Mutating a minibinder against an OmpA-like protein from Runella

The target is an OmpA-like domain-containing protein from Runella: MKTITINIPIKRLFIFATNLLFIAGLSGCTSTPNVRKSGNDTSGAPKPTISRSKNPANFAIVASTIGGAAGAVIEKYMEKQATALNRDLSGIALVERIGEGIKITVSSVVLFESDSYALSNTPQEQLKKMAETLINYKDTELLIAGHTDGTGDAKQNQILSEKRAESLADFLLAHNVPQLRMVTQGFGEQTPKVSNGTDEGRRMNQRVEIAIVANQTLKKDAKRQAEQDKISKKNG

The starting binder is a helical miniprotein of 71 residues: SEEEEREYRKESIKEIREVEEELKGLKLSEEEKKDVKKFIDLLDEGKYTKPQDVKMLLITLQGVAEEAKRQ

Predicted structure:
Amino acid sequence: MKTITINIPIKRLFIFATNLLFIAGLSGCTSTPNVRKSGNDTSGAPKPTISRSKNPANFAIVASTIGGAAGAVIEKYMEKQATALNRDLSGIALVERIGEGIKITVSSVVLFESDSYALSNTPQEQLKKMAETLINYKDTELLIAGHTDGTGDAKQNQILSEKRAESLADFLLAHNVPQLRMVTQGFGEQTPKVSNGTDEGRRMNQRVEIAIVANQTLKKDAKRQAEQDKISKKNG
Amino acid sequence: SEEEEREYRKESIKEIREVEEELKGLKLSEEEKKDVKKFIDLLDEGKYTKPQDVKMLLITLQGVAEEAKRQ
Repeated sequence: MKTITINIPIKRLFIFATNLLFIAGLSGCTSTPNVRKSGNDTSGAPKPTISRSKNPANFAIVASTIGGAAGAVIEKYMEKQATALNRDLSGIALVERIGEGIKITVSSVVLFESDSYALSNTPQEQLKKMAETLINYKDTELLIAGHTDGTGDAKQNQILSEKRAESLADFLLAHNVPQLRMVTQGFGEQTPKVSNGTDEGRRMNQRVEIAIVANQTLKKDAKRQAEQDKISKKNG
Repeated sequence: SEEEEREYRKESIKEIREVEEELKGLKLSEEEKKDVKKFIDLLDEGKYTKPQDVKMLLITLQGVAEEAKRQ
């Protein structure tokens, strides 16, 4: 039952921006009481996930959606951020606006050394620019989802995908994106975006997807802005 | 900080309880009901000590609720 999805080292581990899920860490948050000794995130409880979700990044965006006039305010915030991110990540990622969120897809071949979770040097300048944009648009949360193709051992693919998501999060943390804004999860080969039956499909499935969604501060601000806009239209 | 982490976990749990109550009024599939019950039981048993795990549970429940409202 040992999980290789050992969390980000404790000295960097602080908290929850909402960001969502980390694996399990044997060296878990030292300041959090252990309610059960066997219930550590590295040793026991299954990660909460929807068993039927085939698109974890899209699911997280839907989960965060508030809709209405406040949702429209969030969409404008995300349009500006997506434009900057698309410029930052030009040539290495697909940046998509999806409702009230942003999905970024980056090939694992671009991000990592072969069969590894070590970040390649080549994308790091673009990833640094992404971190700067994330800091400028501070009221968001990130789910960083690792995926593999369907070849090889499923348990090893799960571990690799977890570690790859963690490596990207570690890079962003080192470039001042707060730990609380980021959650990582590996999905191994369980969530292909396309068929694994072709070489091209397998290459497309080896990827990291990042869902960027509004945090509670942005949601509250958007609701307040929408109410103020309604009042101004009525009075004006 | 450790206090920020503890406060954030508390807030996430509060939101989980609100969504849990909301889910009672929504039509869920049998598989969704089983998953929701499983994860809530684990939360109540104290198995989700890390803030990240509590937040994932929140996202999961919010997603179930949003999908049920749209269908």

The site includes a target loop running through P46, P48 and R52, a helical stretch around F59 and A63, and nearby strands. At the start, binder F39, L42, Y48, M56 and L57 gather around the loop's prolines, and binder I59 and Q62 rest on target A60 and A63. Binder E32 and E67 form salt bridges with target R52.

Every structure here is a computed model, and every binding outcome is a prediction rather than a measurement. Mutations are always in the binder, and each candidate is built on the best design so far.

Q: Does the K55→E variant bind the target more tightly than the starting design?

A: No, predicted binding is far weaker. Binder K55, in helix 3, only grazes target E141, but its positive charge complements that acid. Glutamate would bring like charges together, which may explain the loss. The variant cannot be placed reliably on the target, so its contacts are unknown, and lysine stays.

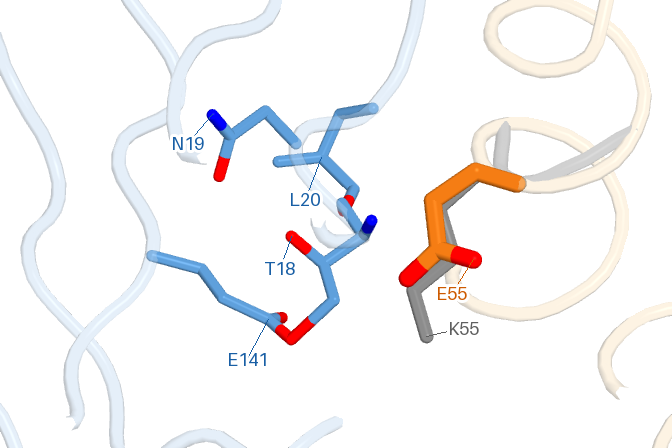
K55→E laid onto the earlier pose near target T18, N19, L20 and E141, with the old side chain gray, the new one orange and target residues blue. These views use one predicted model apiece and draw its polar contacts as dashes; some don't hold up in repeat predictions, and the text doesn't count them.

Q: Does binding get worse or better with E66→Q?

A: Better, the prediction says. The glutamate in helix 3 only brushes target V62, A63 and T65, whereas glutamine settles against V62 and A63 and hydrogen-bonds to the T65 backbone. An amide can donate a hydrogen bond and a carboxylate cannot, a plausible reason for the gain. The binder also shifts, bringing its I59 onto target F59 and breaking the salt bridge from its K50 to target D41. The mutation is carried forward.

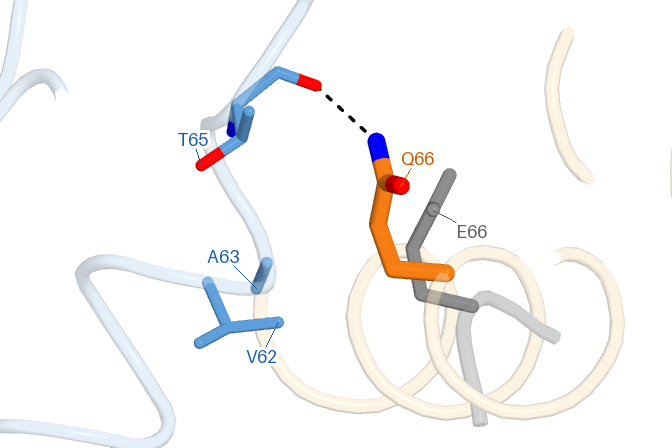
E66→Q beside target V62, A63 and T65.

Q: How does Q62→L rate as a change to binding?

A: It is predicted to be harmful, and is dropped. Both side chains lie against target A63 from helix 3, and the shifted pose even brings binder Q52 against target V183. These contacts do not explain the loss, but they show that a more hydrophobic side chain does not automatically improve an interface.

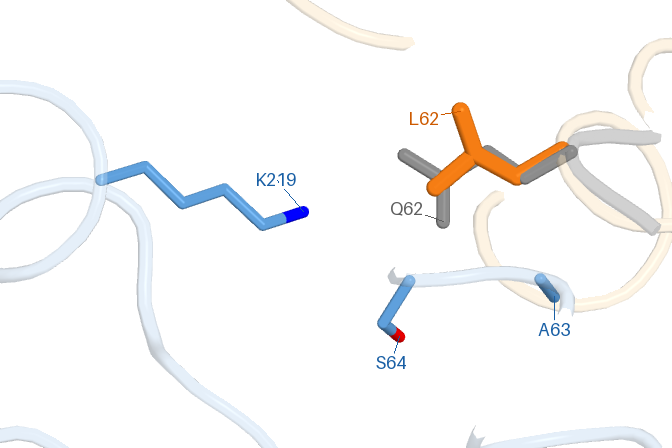
Q62→L beside target A63, S64 and K219.

Q: Does Q71→D leave the target bound more firmly than the best design so far does?

A: No, about as firmly in the model. The binder's last residue loses its contact with target T3. As the pose adjusts, binder E15 hydrogen-bonds to target Q216, and binder E67 replaces I59 against target F59. These changes may cancel, or the chain end may matter little. Q71 stays.

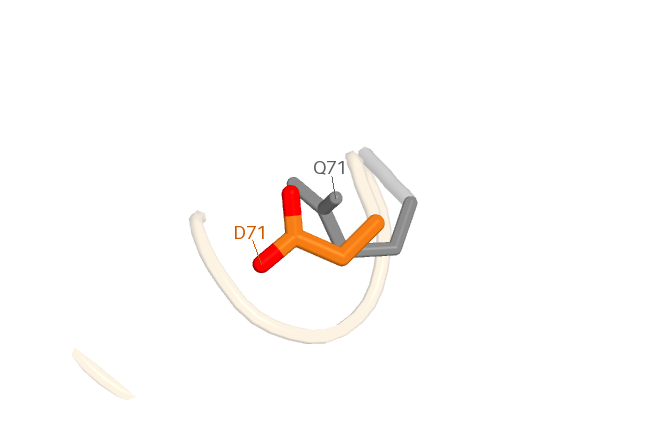
Q71→D, with the old binder laid onto the new pose and no target residue close enough to draw.

Q: Does a candidate with both P51→V and D53→F bind more tightly?

A: No, computed binding is much weaker, and neither mutation is kept. Early in helix 3, binder P51 rests on target L180 and binder D53 on target K47. The variant has no dependable pose. Proline may help start the helix, and aspartate suits a neighboring lysine, but the effects of losing each cannot be separated here.

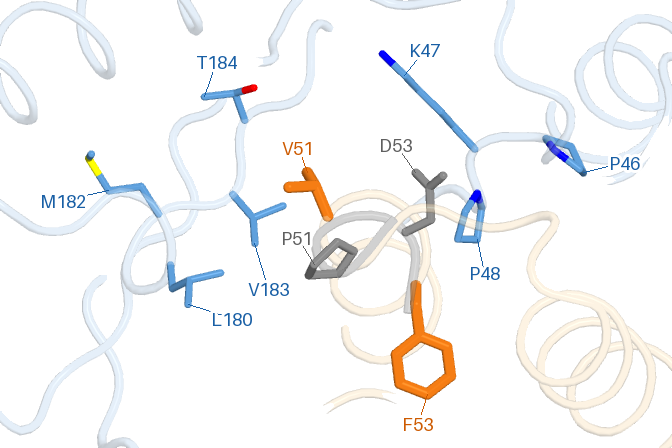
P51→V and D53→F laid onto the earlier pose, near target residues including K47, P48, L180 and V183.

Q: Is binding worse or better with G46→L?

A: Far worse, by prediction, so glycine stays. The pose moves, yet neither residue at this binder loop position holds a contact with the target, so direct contacts offer no explanation. Glycine can adopt backbone angles that strain other residues, and the loop may need that freedom.

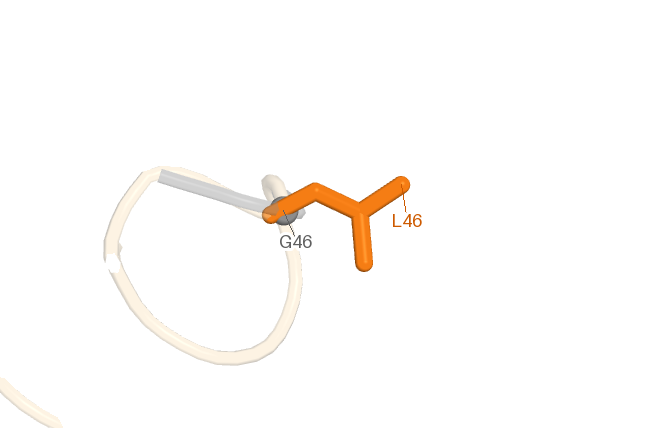
G46→L, with the old binder laid onto the new pose and no target residue nearby.

Q: How would you rate D35→L together with K47→T?

A: The pair is predicted to be very harmful and is discarded. Binder position 35, in helix 2, has no lasting target contact before or after. Binder K47, in the loop, skims target A45, and threonine skims target T42 and A45 in a shifted pose. Such small differences do not account for the loss, and neither mutation can be singled out.

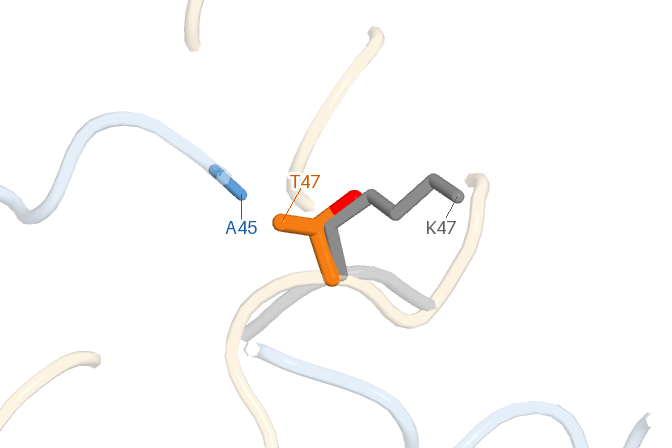
K47→T near target A45, with the old binder laid onto the new pose.

Q: Is the target held more firmly after Q52→N?

A: Yes, more firmly in the model. Glutamine in helix 3 makes only glancing contact with target Q179, M182 and V183. Asparagine, one carbon shorter, sits against target V183 and hydrogen-bonds to the backbone of target T184. The shorter reach seems to put the amide where the strand can meet it. Although the pose shifts and binder Y8 loses a hydrogen bond to target E141, this becomes the best design so far.

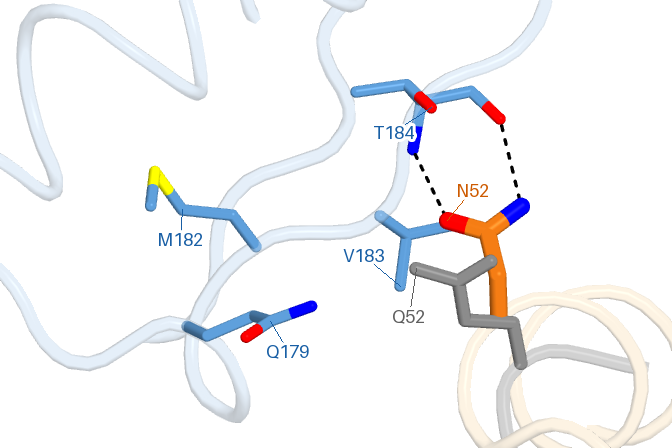
Q52→N beside target Q179, M182, V183 and T184.

Q: Do E32→D and V54→I together make binding tighter?

A: Yes, predicted binding is tighter, and both are carried forward. Shortening the acid in helix 2 gives up its salt bridge with target R52, while position 54 in helix 3 makes no consistent target contact either way. The binder shifts, and its F39 gains contact with target T49. Better seating on the target loop could be the reason, but neither mutation can be credited alone.

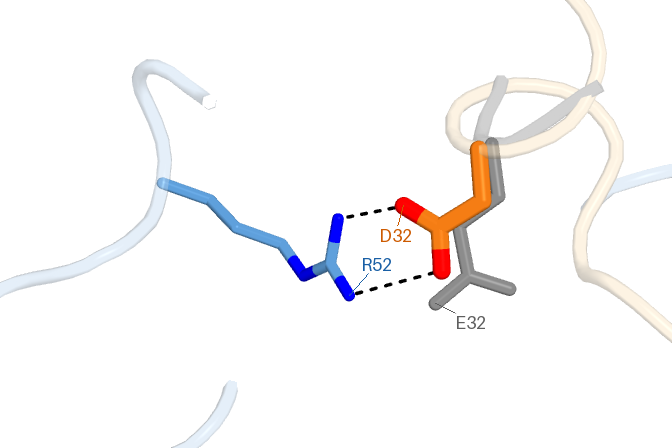
E32→D near target R52, with the old binder laid onto the new pose.

Q: Does Y8→W make binding worse or better?

A: Most likely neither, according to the prediction. Tyrosine and tryptophan both lean on target L180 from helix 1, suggesting that the smaller ring already covers this leucine well enough. A shift brings binder T60 against target I50 without a clear benefit, and Y8 stays.

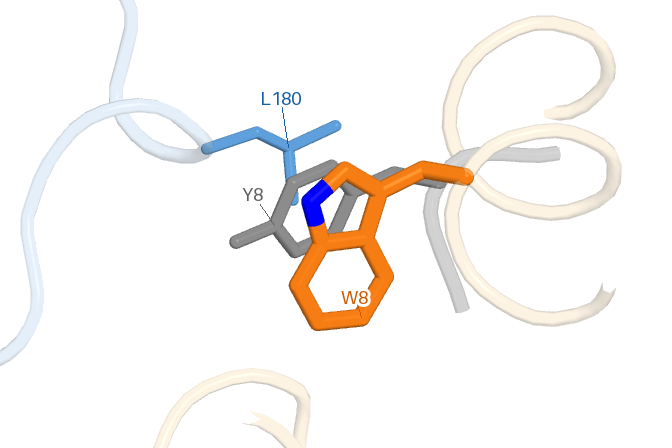
Y8→W beside target L180.

Q: How does the combination of D53→L and V64→E rate?

A: Very harmful to predicted binding, so it is set aside. In helix 3, binder D53 lightly touches target K47 and P48, and binder V64 lies against target I50. No trustworthy pose emerges for the variant. Pressing a charge against isoleucine could be costly, as could removing an acid near lysine. Both candidates that replace D53 fare badly, but each carries another mutation.

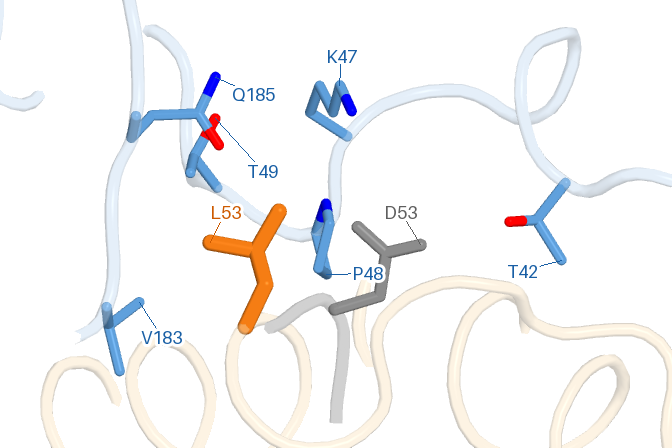
D53→L laid onto the earlier pose, near target residues including K47, P48, T49 and V183.

Q: Would E67→Q give a firmer hold on the target?

A: No, the expected hold is about the same. Either side chain rests on target F59 from helix 3, so this contact probably depends more on their shared shape than on charge. The shifted pose adds a salt bridge from binder D35 to target R52 and contact between binder T60 and target I50, with no net gain. E67 stays.

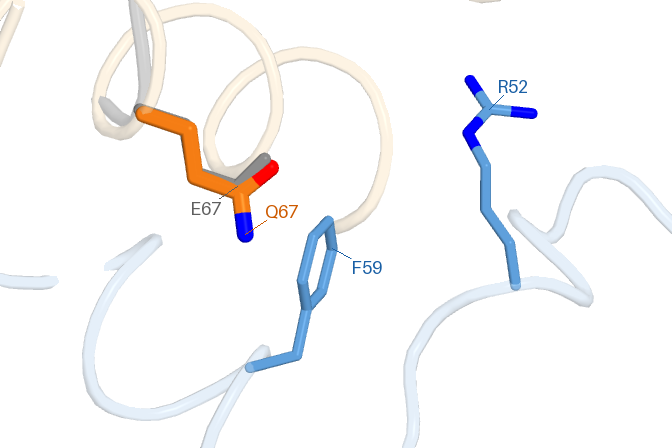
E67→Q beside target R52 and F59.

Q: Does the G63→S variant bind more tightly than the best design so far?

A: No, modeled binding is far weaker, and glycine is retained. G63 in helix 3 lies just within reach of target F59 and A63, and serine also grazes target I50. The binder moves, and its Q66 loses the hydrogen bond to the target T65 backbone. The helix may approach so closely here that even a small side chain displaces it.

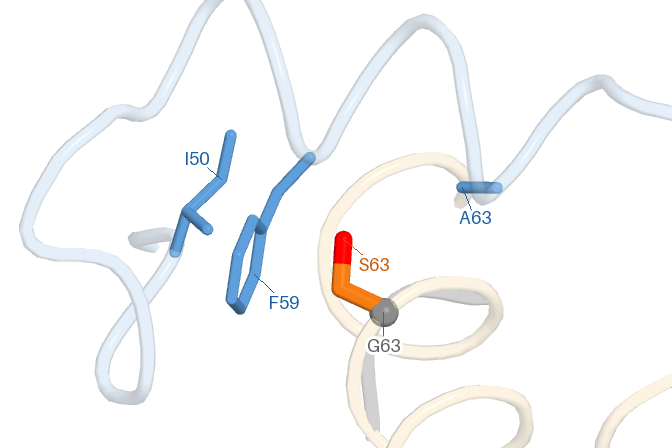
G63→S near target I50, F59 and A63, with the old binder laid onto the new pose.

Q: With E30→Y, does binding get worse or better?

A: Neither, as computed. The pose shifts, but this helix 2 position does not engage the target as glutamate or as tyrosine. The new ring presumably has nothing to bind, and it is not kept.

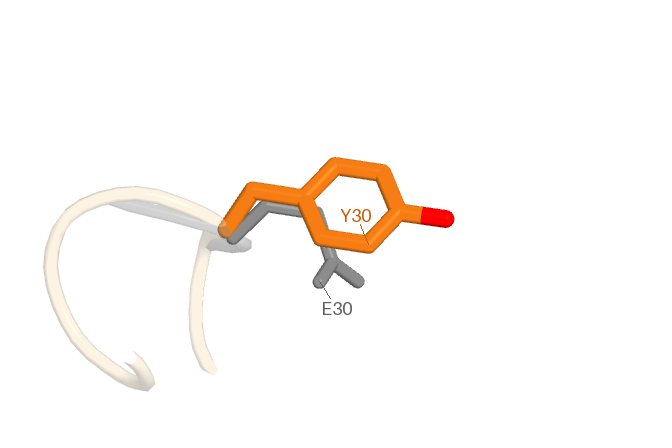
E30→Y, with the old binder laid onto the new pose and no target residue in range.

Q: How would you rate M56→I?

A: Neutral, by prediction. Methionine in helix 3 contacts target V183, while branched isoleucine also reaches target P48, I50 and Q185. In the altered pose binder I59 meets target F59, but binder T60 loses its hydrogen bond to the target P48 backbone. The wider packing may merely offset that loss. M56 stays.

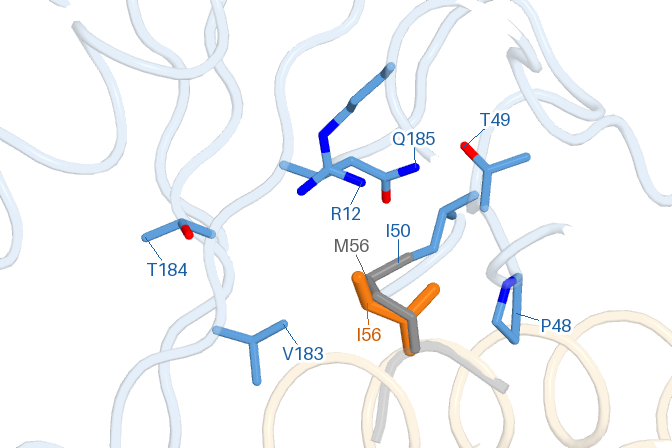
M56→I among target residues including P48, I50, V183 and Q185.

Q: Does Q66→K leave the target more firmly bound?

A: No, just as firmly in the model, so Q66 stays. Lysine preserves the packing against target V62 and A63 and the hydrogen bond to the T65 backbone, while binder D35 gains a salt bridge with target R52. Lysine and glutamine can both donate hydrogen bonds, unlike the original glutamate, which suggests that a long donor suits this position whether neutral or positive.

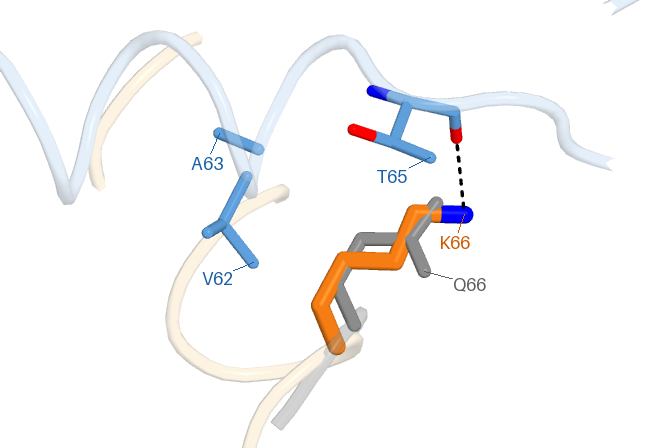
Q66→K beside target V62, A63 and T65.

Q: Is binding tighter with R70→M?

A: No, predicted binding is essentially unchanged. Arginine at the end of helix 3 brushes target V62 and T65, and methionine lies more fully against V62 as the pose shifts. This nonpolar contact may be too peripheral to matter, and R70 stays.

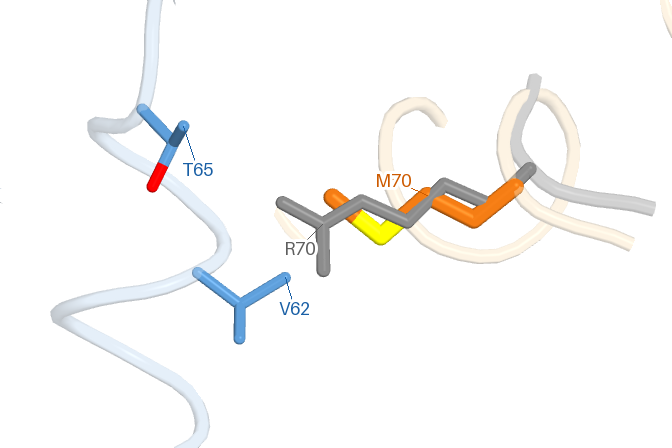
R70→M beside target V62 and T65.

Q: Does K34→Y change binding for worse or for better?

A: Most likely neither, the model indicates. The pose moves, but neither side chain keeps in touch with the target from this spot in helix 2, which probably explains the indifference. K34 stays.

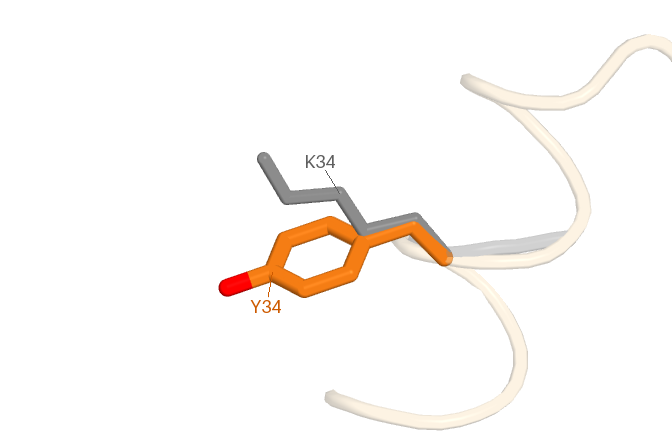
K34→Y, with the old binder laid onto the new pose and no target residue near enough to show.

The best design overall carries E32→D, Q52→N, V54→I and E66→Q, and is predicted to bind far better than the start: SEEEEREYRKESIKEIREVEEELKGLKLSEEDKKDVKKFIDLLDEGKYTKPNDIKMLLITLQGVAQEAKRQ

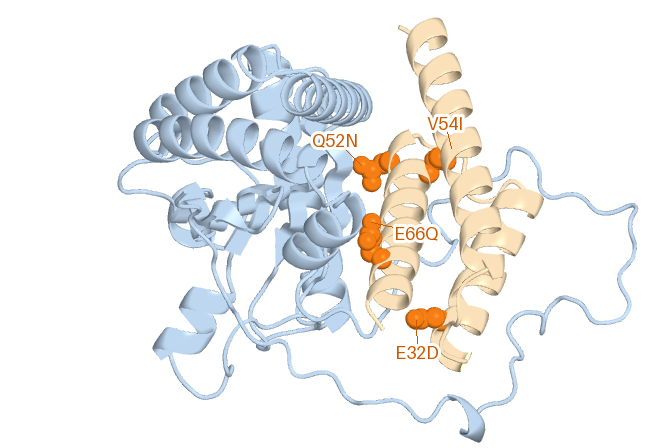
The final complex, with the target pale blue, the binder pale orange and the side chains that differ from the start as orange spheres.

The predictions favor a binder that covers the target's nonpolar surfaces and hydrogen-bonds to its backbone. Aromatic and aliphatic side chains at binder F39, L42, Y48, L57 and V64 cover the target loop from P46 to I50, while binder Y48 and T60 bond to its backbone. Binder Y8, where tryptophan also serves, covers target L180. Binder M56, where isoleucine also serves, covers target V183. Binder I59, Q62 and E67 line the target's helical stretch, with glutamine preferred to leucine at 62.

The clearest predicted gains come from a short amide at binder position 52, reaching the target T184 backbone, and a long hydrogen-bond donor at 66, reaching the target T65 backbone. Binder D32 and I54 are favored as a pair. Lysine is favored at binder 55, where it forms a salt bridge with target E141 in the final model.

The predictions argue against an acid at binder 55, and for keeping glycine at 46 and 63. They also disfavor the paired mutations tried at 51 and 53, at 35 and 47, and at 53 and 64, without showing which member is responsible. Little is expected from adding aromatic rings away from the interface or from changing the binder's last two residues.